# Side-chain changes at a nanobody interface with dihydroorotate dehydrogenase

The target, annotated as a dihydroorotate dehydrogenase from Gammaproteobacteria, had the sequence: MYHLIYCTCPDQETAERIARQLISDKLAACVNILPGVSSIYEWQGQIEIAQEHLLLIKSQESLYATIETAIKALHPYQLPEIIAVAIERGSAEYLKWIDSCLSTD

The binder, a nanobody, began as: DVQLVESGGGLVQAGGSLRLSCAASGFSISSYNMYWGRQAPGKGREWVSGILSDGGYAAYASSVKGRFTISRDNAKNTLYLQMNNLKPEDTALYYCARPGDDPFGGFYWGQGTQVTVSS

Structure prediction before any mutation:
Amino acid sequence: MYHLIYCTCPDQETAERIARQLISDKLAACVNILPGVSSIYEWQGQIEIAQEHLLLIKSQESLYATIETAIKALHPYQLPEIIAVAIERGSAEYLKWIDSCLSTD
Amino acid sequence: DVQLVESGGGLVQAGGSLRLSCAASGFSISSYNMYWGRQAPGKGREWVSGILSDGGYAAYASSVKGRFTISRDNAKNTLYLQMNNLKPEDTALYYCARPGDDPFGGFYWGQGTQVTVSS
Repeated sequence: MYHLIYCTCPDQETAERIARQLISDKLAACVNILPGVSSIYEWQGQIEIAQEHLLLIKSQESLYATIETAIKALHPYQLPEIIAVAIERGSAEYLKWIDSCLSTD
Repeated sequence: DVQLVESGGGLVQAGGSLRLSCAASGFSISSYNMYWGRQAPGKGREWVSGILSDGGYAAYASSVKGRFTISRDNAKNTLYLQMNNLKPEDTALYYCARPGDDPFGGFYWGQGTQVTVSS
């Protein structure tokens, strides 16, 4: 089962740090970094807006817990956004490439 | 109030070792993931290492992996950074950090302790 994992970051440096670590540790095959994200939320009774970067992490279900643990150690937020969706379908060749990136042999 | 006080810096020859300490007060580090960062002269802050609140996982910048070890003693409310095989490029002001209370931002930072590595 393949996962697409979403994680938001406060800036490009944080996004790149997380992305590079996940690739280096063979926890993700690819990480897209999307700038220009506005996150709107309520904090202490006020609506707040934060400017963020979005990571789209391509990996496997079996690695999710390890990825979450790694991100938390790298992320400046106490409650970082880390959520996953299952990849229902993908091109067979691309999915096979994901497997090859995550193999430890 | 939240305070973080670093110590253990100094002048050391390349290849040497130092152990940094970060004493926390005003909160319990057991409730927080904790971090070390550094700032070289004229540069922005660089993340160095992070450790989960229970100590179960630690992560390192690629430039220090294998040479630096982060640890925590929750009972003493203290964070540590063991630095081995130091290089001139490790010269920086080293500070510990805790996430801020806003779930989307901020850090509490210490004043830092200077590490200078001569060749």

The site comprised a helical face of the target (R17, Q21, D25 and the stretch from T69 to L74), a loop from H75 to E81, and strands bearing Y41, W43, E48 and E52. Every statement about binding derives from a computed assessment of a predicted structure; nothing was measured.

Numbering is sequential along each chain and follows no antibody scheme, and residues belong to the binder unless assigned to the target. Each trial mutated the parent sequence, the best design so far, and was compared with it. Mutations were carried forward only where stated.

## Trial 1. Y35->S/Y57->N

Y35 in CDR1 hydrogen-bonded to the backbone of target K72 and H75, while Y57 in CDR2 lay against target T69, A70 and A73. The change decreased the binder's predicted affinity. No reliable pose emerged, but two small polar residues plausibly left the helix poorly covered.

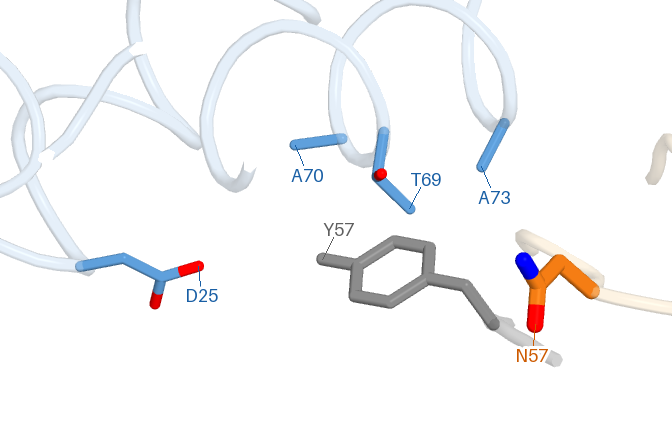
Y57->N near target T69, A70 and A73, with the old side chain gray, the new one orange and target residues blue. Each close-up shows one of several predicted models, with close polar atoms joined by dashes; the discussion ignores those that don't recur across predictions.

## Trial 2. Y32->N/Y35->L/G105->M

Y32 rested on target Q78, Y35 bonded to the target backbone, and G105 grazed target Y77. Predicted engagement was reduced relative to the parent sequence. The variant could not be placed confidently, so lost aromatic contacts and added bulk at 105 both remained possible causes.

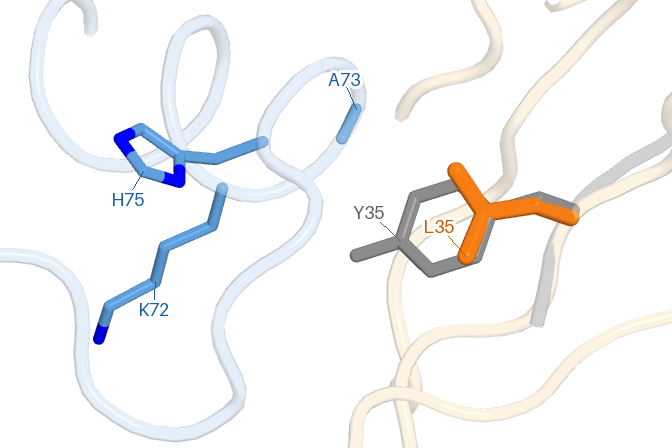
Y35->L beside target K72, A73 and H75.

## Trial 3. G50->R/P103->K

G50 lightly touched target A73, and P103 in CDR3 sat against target W43. The variant's predicted affinity was far lower. No dependable pose was obtained; arginine may have lacked room, or losing proline may have loosened CDR3.

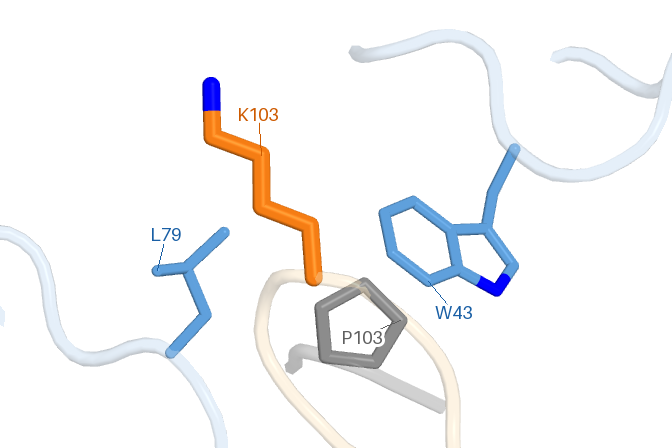
P103->K with target W43 and L79.

## Trial 4. Y57->R/P99->A

Y57 covered target T69, A70 and A73, and P99 met target Q78. Predicted binding was preserved. R57 reached only target T69, while A99 kept the contact proline had made. New contacts from Y35 and W47 to the target helix may have offset the losses.

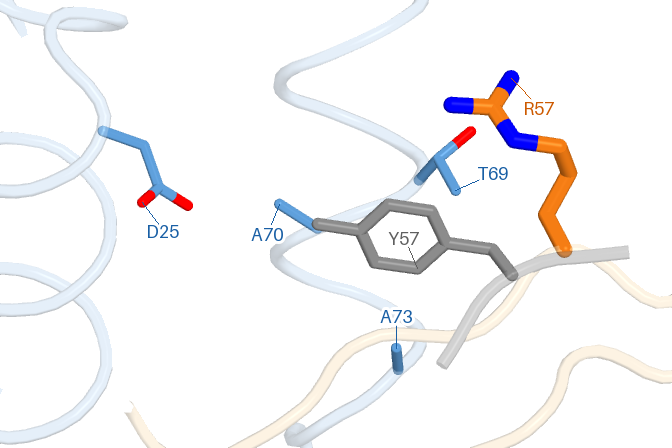
Y57->R with target D25, T69, A70 and A73.

## Trial 5. L52->I/D102->K/P103->I

L52 contacted target K72 and A73, D102 hydrogen-bonded to target Y41, and both D102 and P103 touched target W43. The change left predicted affinity essentially unaltered. I52 kept the same partners, K102 exchanged the hydrogen bond for a salt bridge with target E48, and I103 additionally reached target L79. Gains and costs may have cancelled.

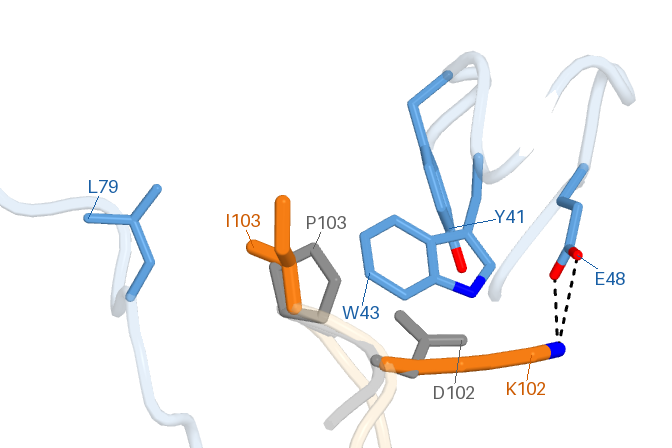
D102->K/P103->I with target Y41, W43, E48 and L79.

## Trial 6. D102->K/F104->R

D102 contacted target Y41 and W43, while F104 lay among target Y41, E52 and Y77. Predicted engagement improved, and the variant became the parent sequence. K102 formed a salt bridge with target E48. R104 paired with target E52 and E81, hydrogen-bonded to target T8 and extended its packing to target S39 and A50. Long cationic side chains probably suited this patch because they can lie along aromatic rings while reaching carboxylates.

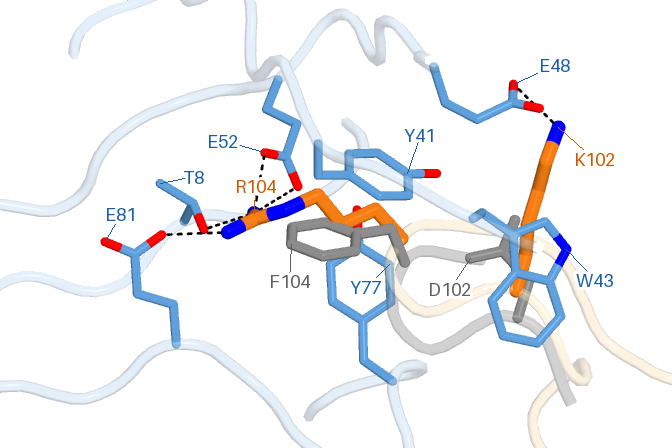
D102->K/F104->R with target Y41, W43, E48, E52 and E81.

## Trial 7. R104->F/F107->Y

R104 bridged target E52 and E81, and F107 rested on target P76. The variant's computed affinity was lower. Both new residues retained the packing, but F104 made neither the salt bridges nor the bond to target T8, the likeliest source of the decline.

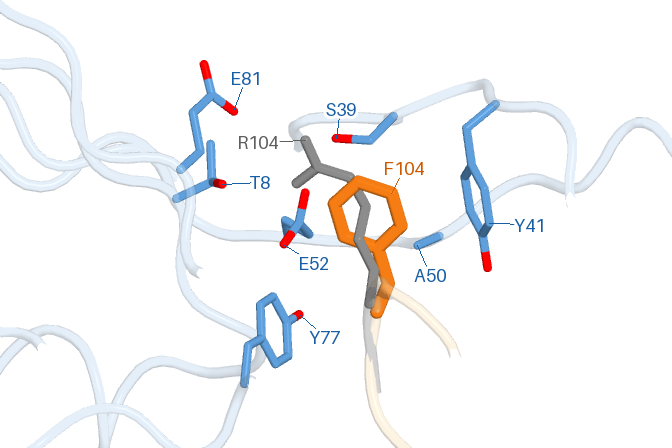
R104->F with target T8, Y41, E52, Y77 and E81.

## Trial 8. K102->Y/G106->F

K102 engaged target W43 and E48, whereas G106 only brushed target P76. Predicted binding was severely impaired. Y102 kept only target W43, F106 found no stable partner, and R104 lost contact with target S39 and A50. The missing charge and a distorted CDR3 could both have contributed.

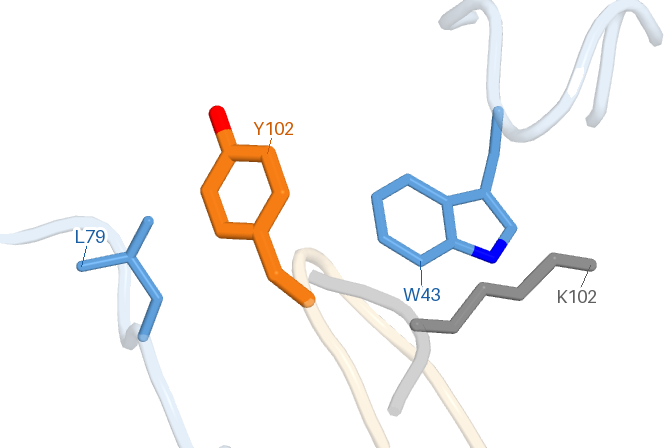
K102->Y near target W43 and L79, with the old binder superimposed on the new pose.

## Trial 9. Y32->I/N33->L

Both residues contacted target Q78, and N33 also hydrogen-bonded to the backbone of target K72. The change greatly decreased predicted affinity. I32 made no lasting contact, L33 merely leaned on target K72, and S31 lost its backbone bond to target Q78. The aliphatic pair apparently disrupted the polar network around CDR1.

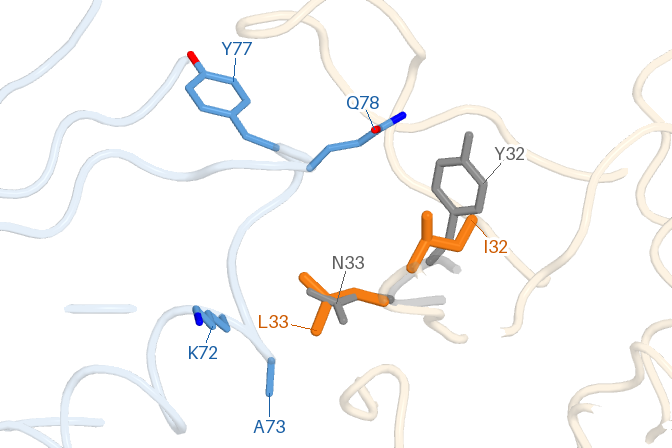
Y32->I/N33->L with target K72, A73, Y77 and Q78.

## Trial 10. G100->S/F107->Y

G100 had no consistent partner, and F107 lay on target P76. Modelled engagement improved, and both mutations were carried forward. S100 grazed target Q78, and Y107 stayed on target P76. P103 gained a backbone hydrogen bond to target Y41, while R104 lost its bond to target T8. Serine may have steadied CDR3, although the contacts offered no clear explanation.

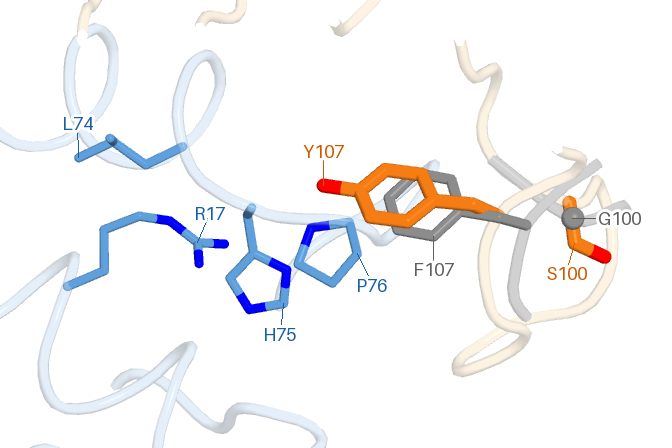
G100->S/F107->Y with target R17, L74, H75 and P76.

## Trial 11. N33->E/Y57->G

N33 bonded to the backbone of target K72, and Y57 covered the adjoining helical surface. The variant's expected affinity was far lower, and its pose was uncertain. Charged glutamate cannot donate a hydrogen bond and glycine offers no side chain for packing, so either could have been responsible.

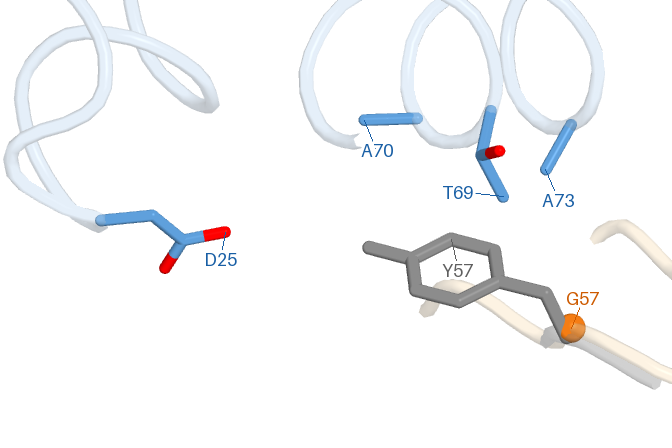
Y57->G near target T69, A70 and A73, with the variant superimposed on the earlier pose.

## Trial 12. R104->F/Y107->W

R104 paired with target E52 and E81, and Y107 touched target P76. Predicted binding was impaired. W107 added a hydrogen bond to the backbone of target P76, but this apparently could not offset losing the salt bridges at 104 and contacts from N33 and K102.

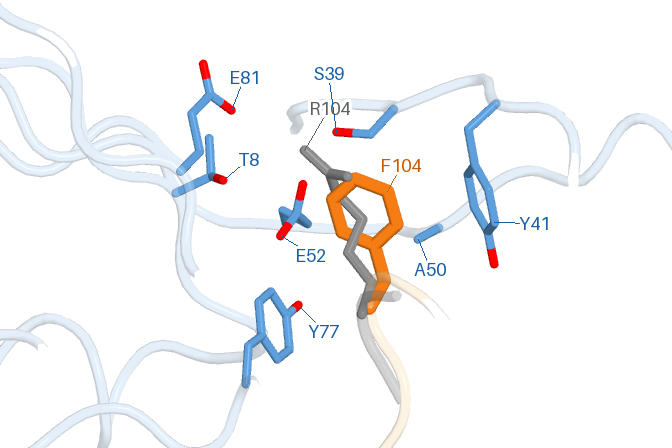
R104->F among target Y41, E52, Y77 and E81.

## Trial 13. Y32->V/P103->I

Y32 met target Q78, while P103 lay against target Y41 and W43, bonding to the former through its backbone. The change decreased computed affinity. V32 lost steady contact, I103 kept the packing without the bond, and K102 packed less extensively. These losses seemingly outweighed new contacts on the helical face.

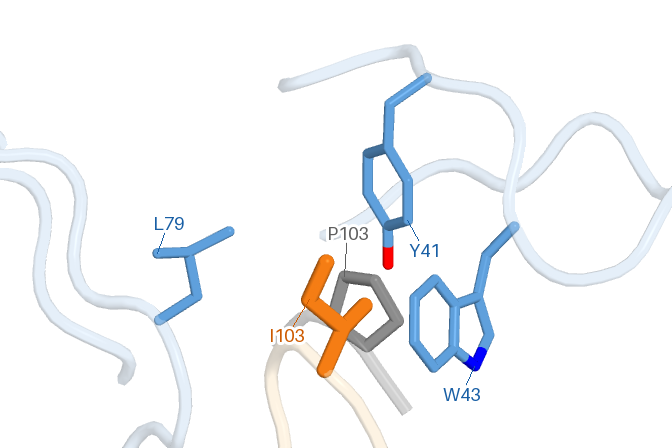
P103->I with target Y41, W43 and L79.

## Trial 14. Y35->Q/D101->I

Y35 bonded to the backbone of target K72 and H75, and D101 skimmed target W43. Predicted engagement was comparable to that of the parent sequence. Q35 kept the bond to target H75 and touched target L74, while I101 remained peripheral. Glutamine's amide, with new backbone bonds from S100 and Y60, may have balanced losses elsewhere.

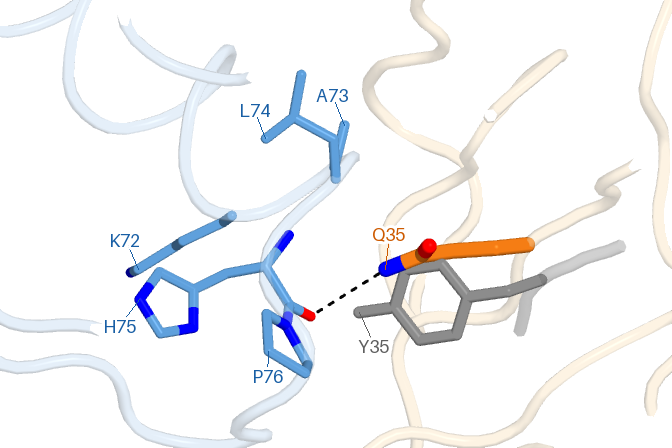
Y35->Q beside target K72, L74 and H75.

## Trial 15. Y57->I/D101->G

Y57 spanned target T69, A70 and A73, whereas D101 scarcely reached target W43. The variant's predicted affinity was far lower. I57 retained only target T69, and Y32, N33 and P103 all lost interactions, although R104 regained target T8. Poorer helix coverage and a more flexible CDR3 were both plausible causes.

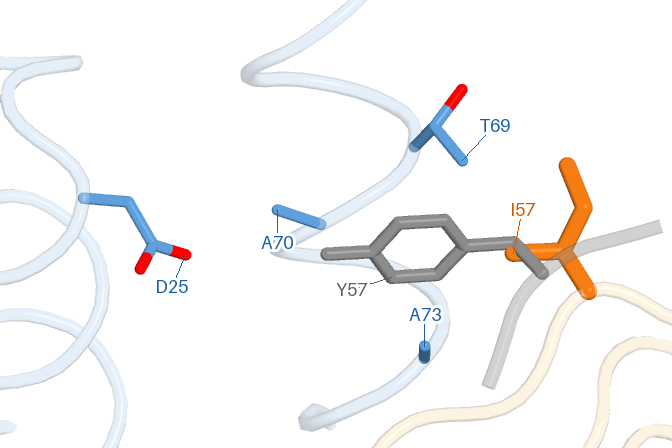
Y57->I with target T69, A70 and A73.

## Trial 16. Y57->L/Y107->F

Y57 lay along the target helix, and Y107 on target P76. Modelled binding was impaired. L57 reached only target T69, F107 kept its packing, and N33 and Y35 lost their bonds to target K72, suggesting that CDR1 had shifted.

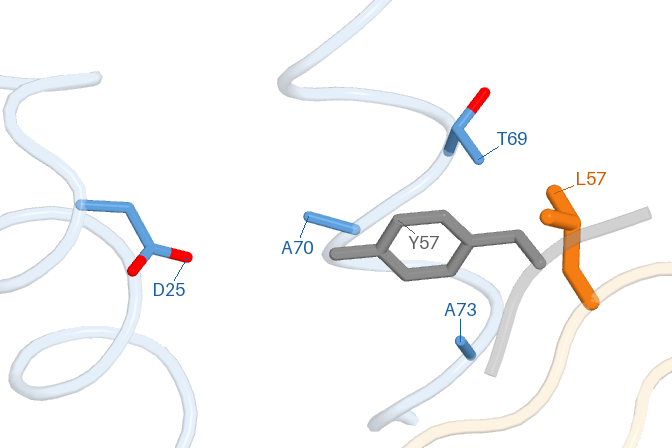
Y57->L with target T69, A70 and A73.

## Trial 17. S31->D/Y35->W/Y107->R

S31 by now had no stable contact, Y35 bonded to target K72 and H75, and Y107 rested on target P76. The change increased predicted affinity, and all three mutations entered the parent sequence. The backbone of D31 bonded to target Q78. W35 bonded to the backbone of target A73 and covered target L74, H75 and P76. R107 kept its packing and added bonds to the backbone of target H75 and P76, while N33 lost its bond to target K72. Large hydrogen-bond donors probably suited this exposed backbone, though no mutation could be credited alone.

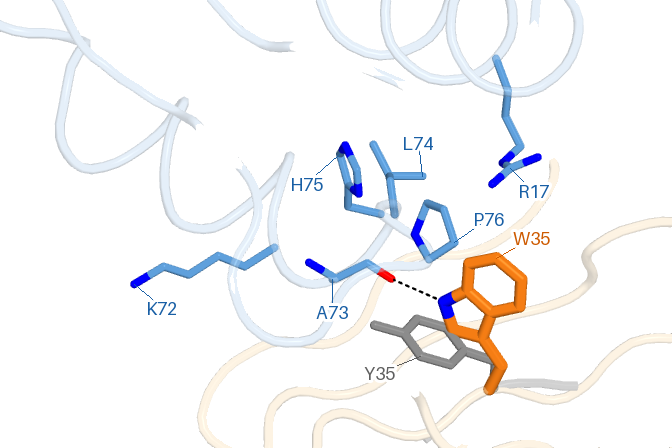
Y35->W with target A73, L74, H75 and P76.

## Trial 18. W35->Y/R104->F

W35 covered target L74 to P76, and R104 bridged target E52 and E81. Predicted engagement was sharply reduced. Y35 recovered its earlier bonds but packed only against target H75, F104 lacked the salt bridges, and R107 lost its hydrogen bonds. Weakening two regions together may explain the size of the drop.

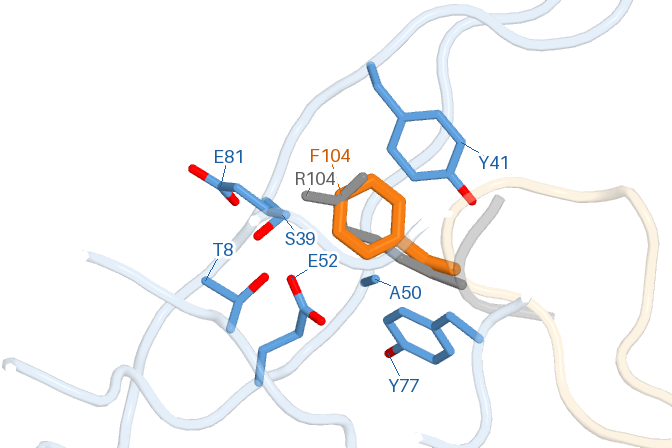
R104->F near target Y41, E52, Y77 and E81.

## Trial 19. K102->D/R104->F

K102 paired with target E48, and R104 with target E52 and E81. The variant's computed affinity was lower. D102 regained its bond to target Y41 and F104 preserved the packing, but the salt bridges disappeared, again pointing to charge complementarity.

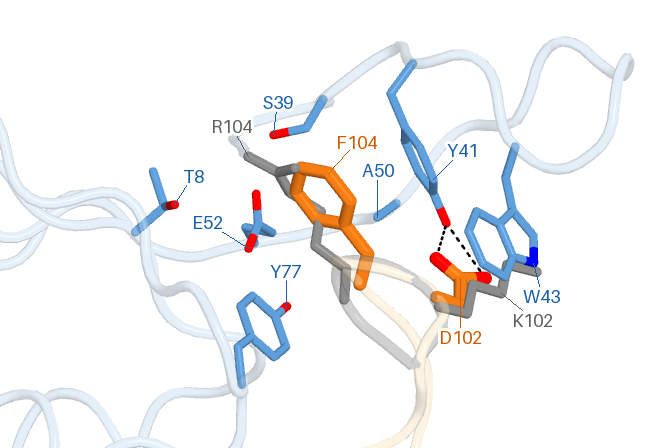
K102->D/R104->F with target Y41, W43, E52 and Y77.

## The resulting design and the target's preferences

The best design overall came from trial 17: DVQLVESGGGLVQAGGSLRLSCAASGFSISDYNMWWGRQAPGKGREWVSGILSDGGYAAYASSVKGRFTISRDNAKNTLYLQMNNLKPEDTALYYCARPSDKPRGGRYWGQGTQVTVSS

It carried S31->D/Y35->W/G100->S/D102->K/F104->R/F107->R. Its predicted binding was far better than that of the starting design, and its interface was modelled with moderate confidence.

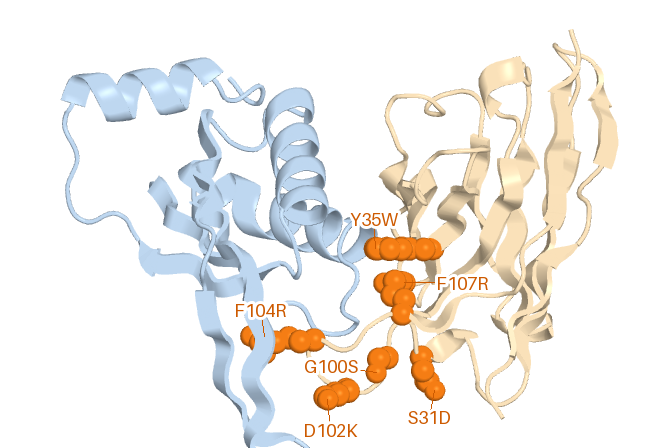
The whole final complex, with the target pale blue, the binder pale orange and side chains differing from the start as orange spheres.

The predictions favored long, positive side chains facing the target's glutamates: lysine at 102 and arginine at 104. Along target A73 to P76, they favored residues that both pack and donate hydrogen bonds, namely W35 and R107. The best design also retained Y32 and N33 at target Q78, P103 against target Y41 and W43, and Y57 on the helical face, supported by W47, L52, A59 and a salt bridge from K65 to target D25.

The predictions disfavored every variant that restored phenylalanine at 104, replaced Y32 or N33, or put bulky residues in place of G50, G105 or G106. Serine and leucine at 35 appeared only in poorer variants, whereas glutamine was tolerated; at 57, only the variant with arginine matched tyrosine. Because mutations were always combined, these preferences remain inferences about individual positions.